# Antibody Fv variants against endoribonuclease YbeY

The starting design was an antibody Fv that used loops from both chains to sit against endoribonuclease YbeY from the Terrabacteria group. All structures and binding outcomes were computed, and none was measured.

Target sequence: MEITVNNVQQKVELSFDYEELIKKCVEEVCRREKVPDNCKVGITLMDDEGIRLLNRDFRGIDDPTDVLSFSAMERVEEEPEIFYQNDDEGPLVLGDIVISVETAARQAEEYGHTMERELSFLVVHGMLHLLGYDHEDEISEQKMFSLQRDILNHLGILR

Starting design: VH: QITLKESGPTLVKPTQTLTLTCTFSGFSASTNDYVISWIRQPPGKALEWLASIFYGGYKNNNPSLKSRLTVTKDTSKNQVVLTMTNMDPVDTATYYCARSPGLGLLPGAFDVWGQGTLVTVSS VL: DIQMTQSPSSLSTSVGDRVTITCRASQGESSNLAWYQQKPGKAPKLLIYAADNLQSGVASRFSGSGSGTDFTFTISSLQPEDVATYFCQQKNQLPNTFGQGTKLEIK

Modelled complex:
């Protein structure tokens, strides 16, 4: 699994090793969901302005959000597309996860837990979306949240 | 063929505002799967990242210079424009524009560069 | 800011020799490290991205390795056209910072 982390925002200072944290979260999701070792995923940390422009252009919603997932494996017919260059000889691209660190910081404060915990939750949530999980109904939602909790507990990411 | 080319003045006086234009071809700013960045290199010194512009106009500036820098995109002309205020002799450098993937697995590496333009700031 | 320290600052060796250049990040665990070649009067050229991936169209004698804070760039057999200055760059966080460069010459 090739994991690329890129922090392109300058609004919130992350005083911990967020790259190591993100990689651990992605690796645990992939281990639990039995994702092949020859896959690639990108994680991009943005501010509210950056993710708002993506949410507007790709989802038609001109507001910030906490996380967006862009699957290279699954096409959403009603959304503009991000073109991924996949070839038969290279690693399989899963897609990208984009997180607003500004929204994550507000949510961590609101929910009374650490920034590490909030970032981990959003990474796990985004990964499950990339892998085809959804929360469109009550059953799907409960399954997804239960899995997210189990993964974070296994990693010892508490608060 | 993907190309980038810097254009603008080669000599400015201290305190003047520098405006540089990056013109690109072989891809379109409106497709938004690329990031255009400005990088400079003082003579004999390391490269320094200045600013980047992403999809729909999202931008980041080097925090050491952020109040002096403005970057904009003109999609109708396939151009990205850098404006840098209050030029000083220490800003003498070769200025490059470069491309990198924006979204996709490898955001960051500059895979296409312009030829660069030397800007001299002389009192 | 993450400071990138390259070693050596200059190197003179013979055609056919193995060349090794190192780059150290002052902090963090960087996996988004690039290596560039720059010939006099020209723009940098990307050789290696994400620490160990060879850019399309780049000769196979160039390679990269490393993780965390310590990275290595290697030319397996030096060619006359490899005379240049080589730079590393971290792209894990802004500002993206470059090493000071290693000037490579042939004896």
């Amino acid at each position: 699994m090739e994991i690329t982390v890129n922090n392109v925002q300058q609004k919130v200072e992350l005083s911990f090793d967020y790259e190591e944290l993100i990689k651990k979260c992605v690796e645990e999701v992939c281990r639990r969901e039995k994702v092949p070792d020859n896959c690639k995923v990108g994680i991009t940390l943005m501010d509210d302005e950056g993710i708002r422009l993506l949410n507007r252009d790709f989802r038609g919603i001109d507001d910030p959000t906490d996380v967006l997932s862009f699957s290279a494996m699954e096409r959403v017919e009603e959304e503009p597309e991000i073109f991924y260059q996949n070839d038969d000889e290279g690693p399989l691209v899963l897609g990208d996860i984009v997180i607003s660190v500004e929204t994550a910081a507000r949510q961590a404060e609101e929910y009374g837990h650490t920034m590490e915990r909030e970032l981990s939750f959003l990474v796990v949530h985004g990964m499950l979306h990339l892998l085809g999980y959804d929360h469109e109904d009550e059953i799907s939602e409960q399954k997804m949240f239960s899995l997210q909790r189990d993964i974070l507990n296994h990693l010892g990411i508490l608060r | 063929q993907i190309t980038l080319k810097e254009s603008g003045p080669t000599l400015v006086k201290p305190t003047q505002t520098l405006t540089l234009t990056c013109t690109f071809s072989g891809f379109s700013a409106s497709t938004n799967d690329y990031v255009i960045s400005w990088i400079r290199q003082p003579p004999g010194k390391a490269l320094e990242w200045l600013a980047s512009i992403f999809y729909g106009g999202y931008k980041n500036n080097n925090p050491s210079l952020k109040s002096r820098l403005t970057v904009t995109k003109d999609t109708s002309k396939n151009q990205v424009v850098l404006t840098m205020t209050n030029m000083d002799p220490v800003d003498t450098a070769t200025y490059y524009c470069a491309r990198s993937p924006g979204l996709g697995l490898l955001p960051g590496a500059f895979d296409v560069w312009g030829q660069g333009t030397l800007v001299t700031v002389s009192s | 800011d993450i400071q990138m320290t390259q070693s050596p600052s200059s190197l003179s060796t013979s055609v056919g020799d193995r060349v090794t250049i190192t780059c150290r990040a002052s902090q963090g665990e960087s996996s988004n490290l690039a290596w560039y070649q720059q010939k006099p009067g020209k723009a940098p050229k990307l050789l290696i991205y994400a620490a160990d991936n060879l850019q399309s169209g780049v000769a196979s004698r160039f390679s990269g390795s490393g993780s965390g804070t310590d990275f290595t760039f290697t030319i397996s057999s030096l060619q006359p056209e490899d005379v240049a200055t080589y730079f590393c760059q971290q792209k894990n966080q802004l500002p993206n910072t470059f090493g000071q460069g290693t000037k490579l010459e042939i004896k």

Numbering is sequential along each chain. In CDR-H2, heavy-chain Tyr58 lay against target Met46, Asp47, Glu49 and Gly50 and hydrogen-bonded to Asp47. In CDR-H3, heavy-chain Leu103 met target Leu54 and Ile82. Light-chain Asn92 and Leu94 held the target stretch from Asn7 to Gln10, while light-chain Ser31 hydrogen-bonded to target Glu19 and Lys23.

Each design was built from and compared with the reference, the best design up to that point.

## 1. Heavy-chain Y58F and light-chain S31K

Heavy-chain Y58F with light-chain S31K ranked worse than the start and was dropped. The complex could not be modelled reliably, so its contacts were unknown. Phenylalanine lacks the hydroxyl that probably bonded to target Asp47, and lysine would put a positive charge near target Lys23. Either substitution could have been responsible.

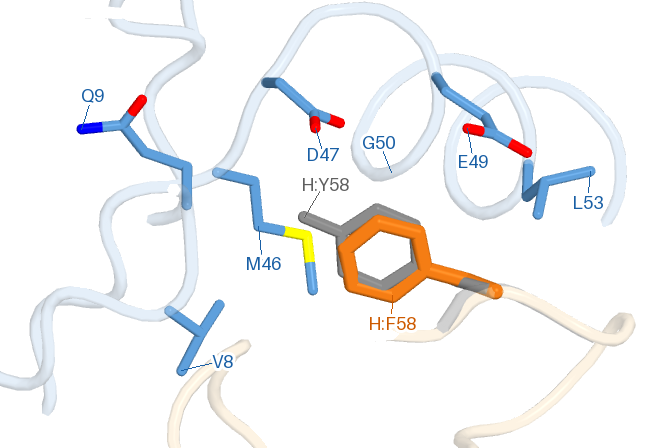
Heavy-chain Y58F laid onto the reference pose, with the old side chain gray, the new one orange and target residues including Met46 and Asp47 blue. Dashes in these pictures mark polar contacts in a single prediction; the description keeps to bonds found in a majority of the models.

## 2. Heavy-chain G56R and G108E

Predicted binding was reduced by heavy-chain G56R and G108E together, and the start remained the reference. Heavy-chain Gly56 had grazed target Leu53, Arg56 and Asp57, whereas heavy-chain Gly108 had no lasting contact. The new pose was uncertain. Large charged residues may have crowded or reshaped the loops, but their effects were not separated.

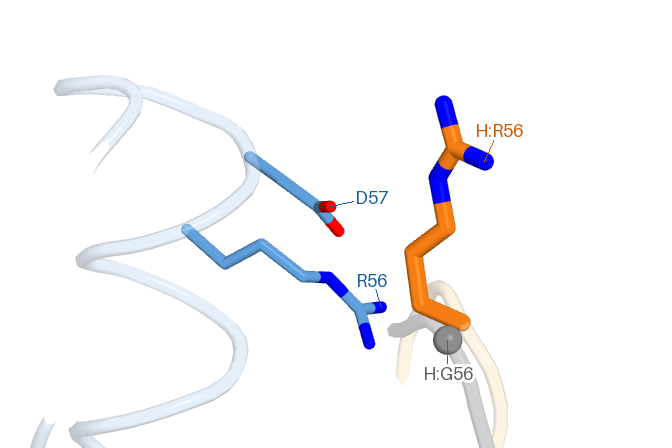
Heavy-chain G56R beside target Arg56 and Asp57.

## 3. Heavy-chain Y58N

Heavy-chain Y58N ranked worse and was not kept. No dependable pose emerged. Asparagine can form hydrogen bonds, but it is probably too short to replace a ring that covered the target from Met46 to Gly50.

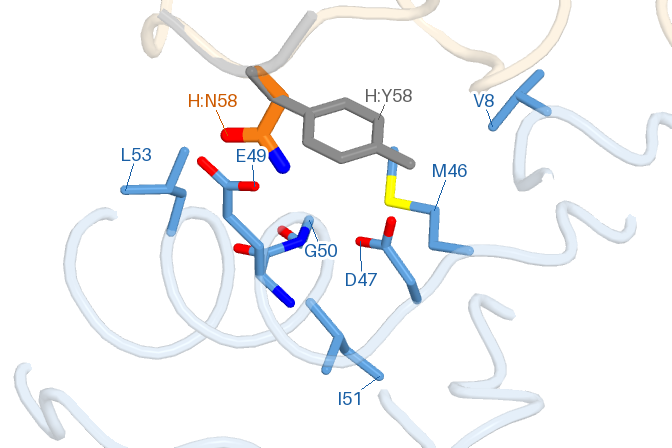
Heavy-chain Y58N laid onto the reference pose near target Met46, Asp47, Glu49 and Gly50.

## 4. Light-chain S30L

Light-chain S30L improved predicted binding and became the reference. Serine and leucine alike only brushed target Glu19, so the local contacts did not explain the gain. Elsewhere, light-chain Glu29 no longer sat near target Asp17, which may have eased charge repulsion. Heavy-chain Leu105 gained contact with target Asp96, and heavy-chain Pro107 left target Asn6.

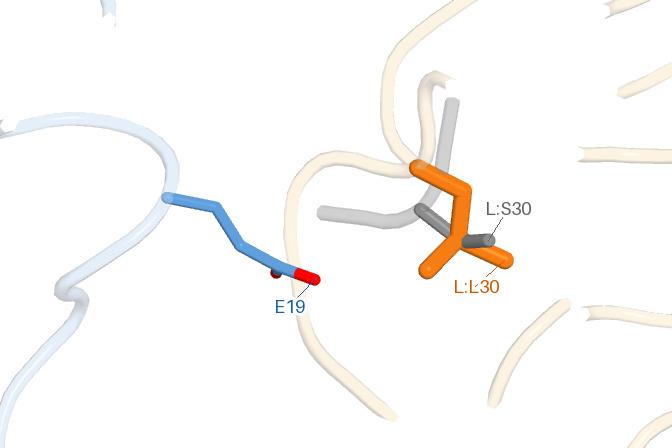
Light-chain S30L beside target Glu19.

## 5. Heavy-chain G56N

With heavy-chain G56N, the design ranked far better and took over as the reference. Where glycine had skimmed a target helix, asparagine rested against its Leu53. Hydrogen bonds also appeared from heavy-chain Tyr55 to target Asp57 and from light-chain Asn53 to target Lys40. A modest, neutral side chain plausibly filled a gap and settled CDR-H2 against the helix.

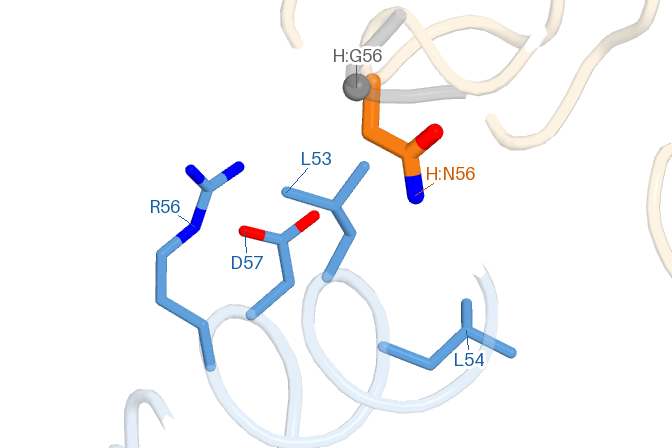
Heavy-chain G56N with target Leu53, Leu54, Arg56 and Asp57.

## 6. Heavy-chain L103W

Predicted affinity fell with heavy-chain L103W, so leucine stayed. In the reference, that leucine nestled against target Leu54 and Phe70. Tryptophan met target Tyr84 and Gln85 instead, and the bond between light-chain Asn53 and target Lys40 disappeared. The indole was probably too bulky for leucine's hydrophobic site.

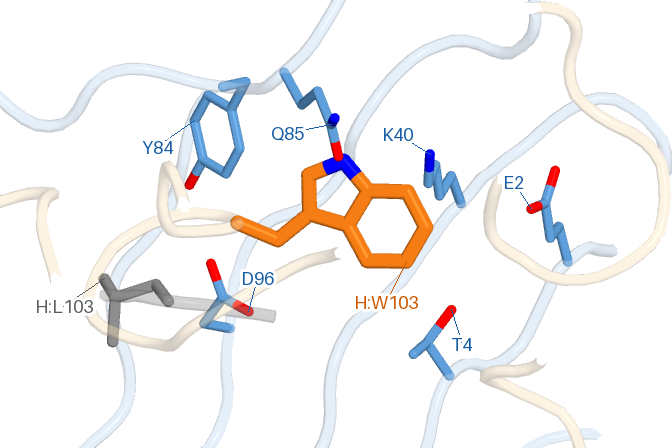
Heavy-chain L103W, with the old binder laid onto the new pose, near target Lys40, Tyr84 and Gln85.

## 7. Heavy-chain L105V

Heavy-chain L105V left predicted binding essentially unchanged and was not carried forward. Leucine had lightly touched target Gly95 and Asp96. Valine contacted target Gly42, Tyr84 and Asp96, and its backbone bonded to target Thr4. Heavy-chain Tyr34 also reached target Phe83, and light-chain Gln55 bonded to target Gln85. These extra contacts brought no evident advantage.

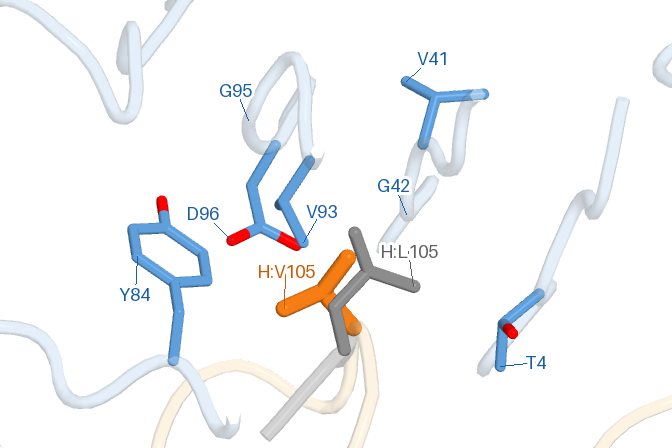
Heavy-chain L105V among target Thr4, Gly42, Tyr84 and Asp96.

## 8. Heavy-chain N32S

Heavy-chain N32S ranked about level with the reference, which stood. Neither residue at this CDR-H1 position touched the target consistently, in keeping with the neutral result.

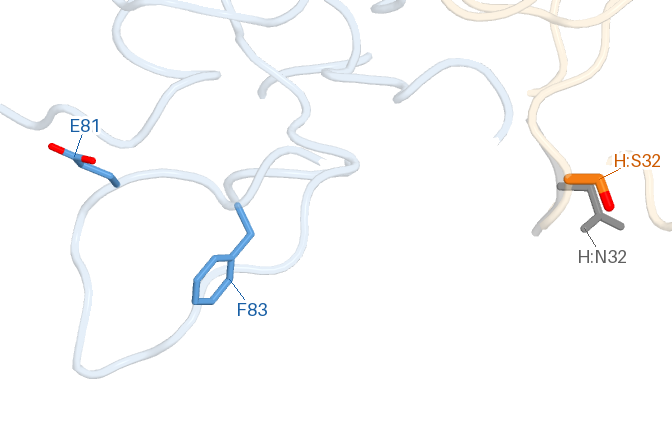
Heavy-chain N32S with target Glu81 and Phe83.

## 9. Light-chain L94I

Predicted affinity held steady with light-chain L94I, and leucine was retained. Both isomers lay against Val8 and Gln10 in a target loop, suggesting that either shape fitted. A new backbone bond from isoleucine to target Asn7, and contact between heavy-chain Leu105 and target Tyr84, did not lift the ranking.

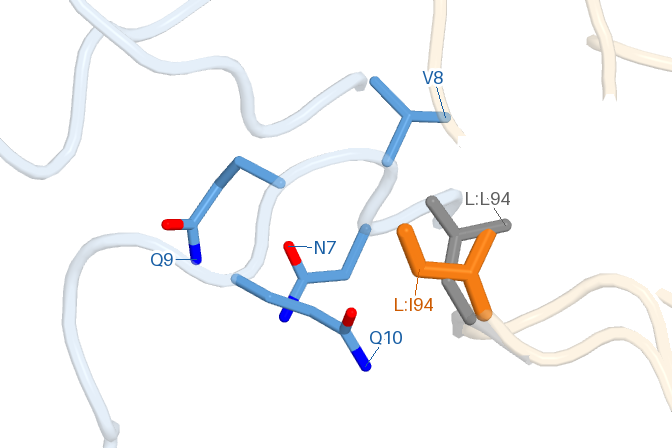
Light-chain L94I alongside target Asn7, Val8 and Gln10.

## 10. Heavy-chain N61Y

Heavy-chain N61Y made no clear difference to the ranking and was set aside. The asparagine backbone had hydrogen-bonded to target Gln10, which tyrosine scarcely reached. That bond apparently contributed little.

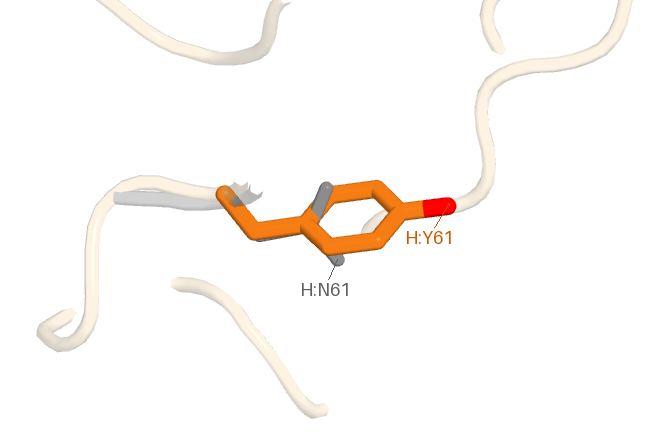
Heavy-chain N61Y, with no target residue close enough to draw.

## 11. Heavy-chain D33I and F54W

Predicted affinity rose with heavy-chain D33I and F54W, and both entered the reference. Heavy-chain Asp33 had lacked a stable partner, whereas isoleucine lay against target Phe58 and Ile82. Heavy-chain Phe54 had contacted target Met46 in the previous reference, and tryptophan spanned both Met46 and Val8. Added hydrophobic burial was a likely cause, although neither substitution was tested alone.

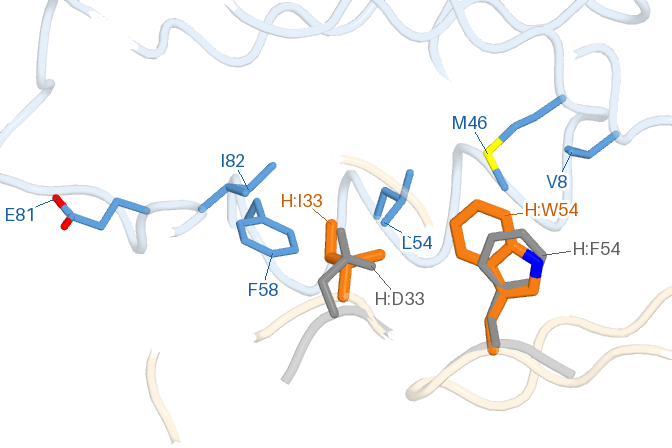
Heavy-chain D33I and F54W with target Val8, Met46, Phe58 and Ile82.

## 12. Light-chain E29Y

The design carrying light-chain E29Y ranked much the same and was not adopted. Tyrosine kept glutamate's contact with target Glu19 and added a hydrogen bond to target Lys23. Removing a negative charge beside this acidic patch looked chemically favorable, so the contacts left the tie unexplained.

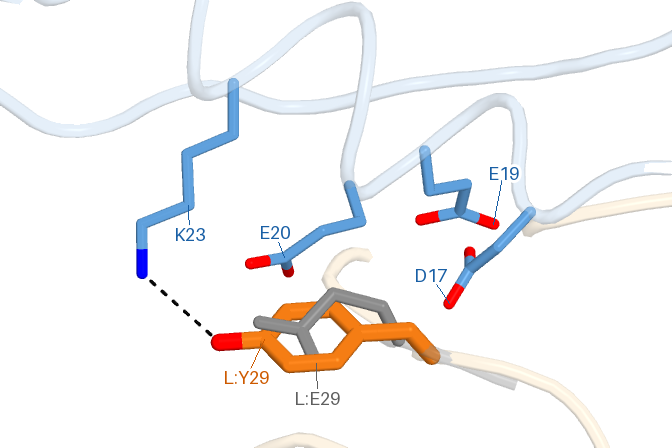
Light-chain E29Y near target Asp17, Glu19, Glu20 and Lys23.

## 13. Heavy-chain G104I

After heavy-chain G104I, predicted binding was about unchanged, and glycine remained. Its backbone hydrogen bond to Asp96, on a target strand, gave way to a glancing contact. CDR-H3 seemed to tolerate a side chain here without profiting from it.

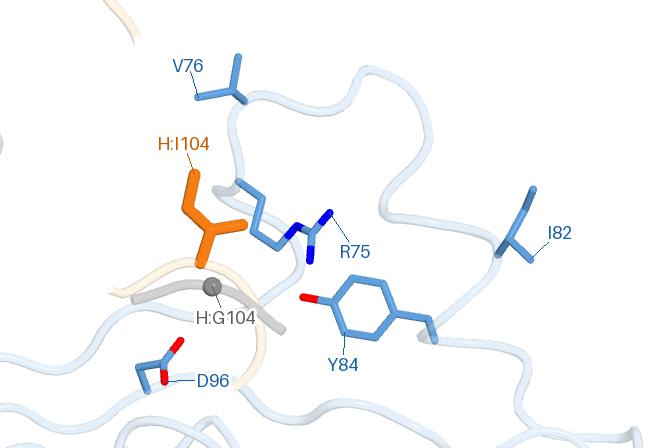
Heavy-chain G104I with target Ile82, Tyr84 and Asp96.

## 14. Light-chain N92S

Light-chain N92S ranked on a par with the reference and did not replace it. Serine preserved the backbone pairing with target Asn7 and bonded to target Glu19. Light-chain Ser31 also bonded to that glutamate, and heavy-chain Asn32 met target Phe83. The new polar bonds may merely have replaced bonds to water.

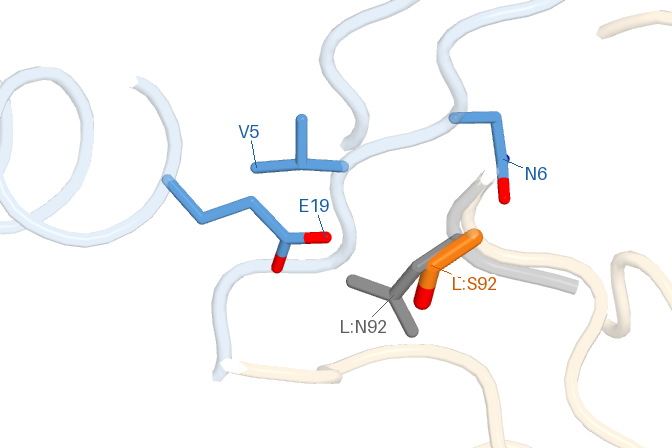
Light-chain N92S near target Val5, Asn6 and Glu19.

## Final design

Design 11 was the best overall and ranked far better than the start. It carried light-chain S30L and heavy-chain D33I, F54W and G56N, and its interface was predicted with confidence.

Final sequence: VH: QITLKESGPTLVKPTQTLTLTCTFSGFSASTNIYVISWIRQPPGKALEWLASIWYNGYKNNNPSLKSRLTVTKDTSKNQVVLTMTNMDPVDTATYYCARSPGLGLLPGAFDVWGQGTLVTVSS VL: DIQMTQSPSSLSTSVGDRVTITCRASQGELSNLAWYQQKPGKAPKLLIYAADNLQSGVASRFSGSGSGTDFTFTISSLQPEDVATYFCQQKNQLPNTFGQGTKLEIK

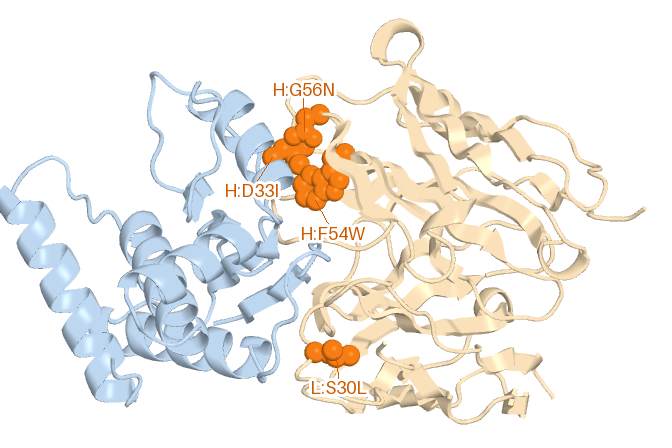
The final complex, with the target pale blue, the binder pale orange and side chains that differ from the start as orange spheres.

## What YbeY wants from a binder

The predictions favored a CDR-H2 that covered target Met46 and the adjoining helix. Heavy-chain Tyr58 supplied a ring and a hydrogen bond to target Asp47, heavy-chain Tyr55 bonded to target Asp57, and the compact, neutral heavy-chain Asn56 met target Leu53. Heavy-chain Ile33 and Trp54 were favored as a pair against nonpolar target residues. At heavy-chain position 103, leucine suited the site by target Phe70 better than tryptophan.

On the light chain, leucine was preferred to serine at position 30. Position 92 paired with the backbone of target Asn7 as either asparagine or serine, and position 94 accepted leucine or isoleucine against target Val8.

The models argued against replacing heavy-chain Tyr58, putting a bulky ring at heavy-chain position 103, or introducing large charged residues at heavy-chain positions 56 and 108 together. Extra hydrogen bonds around target Glu19 and Lys23 were not enough to raise predicted affinity.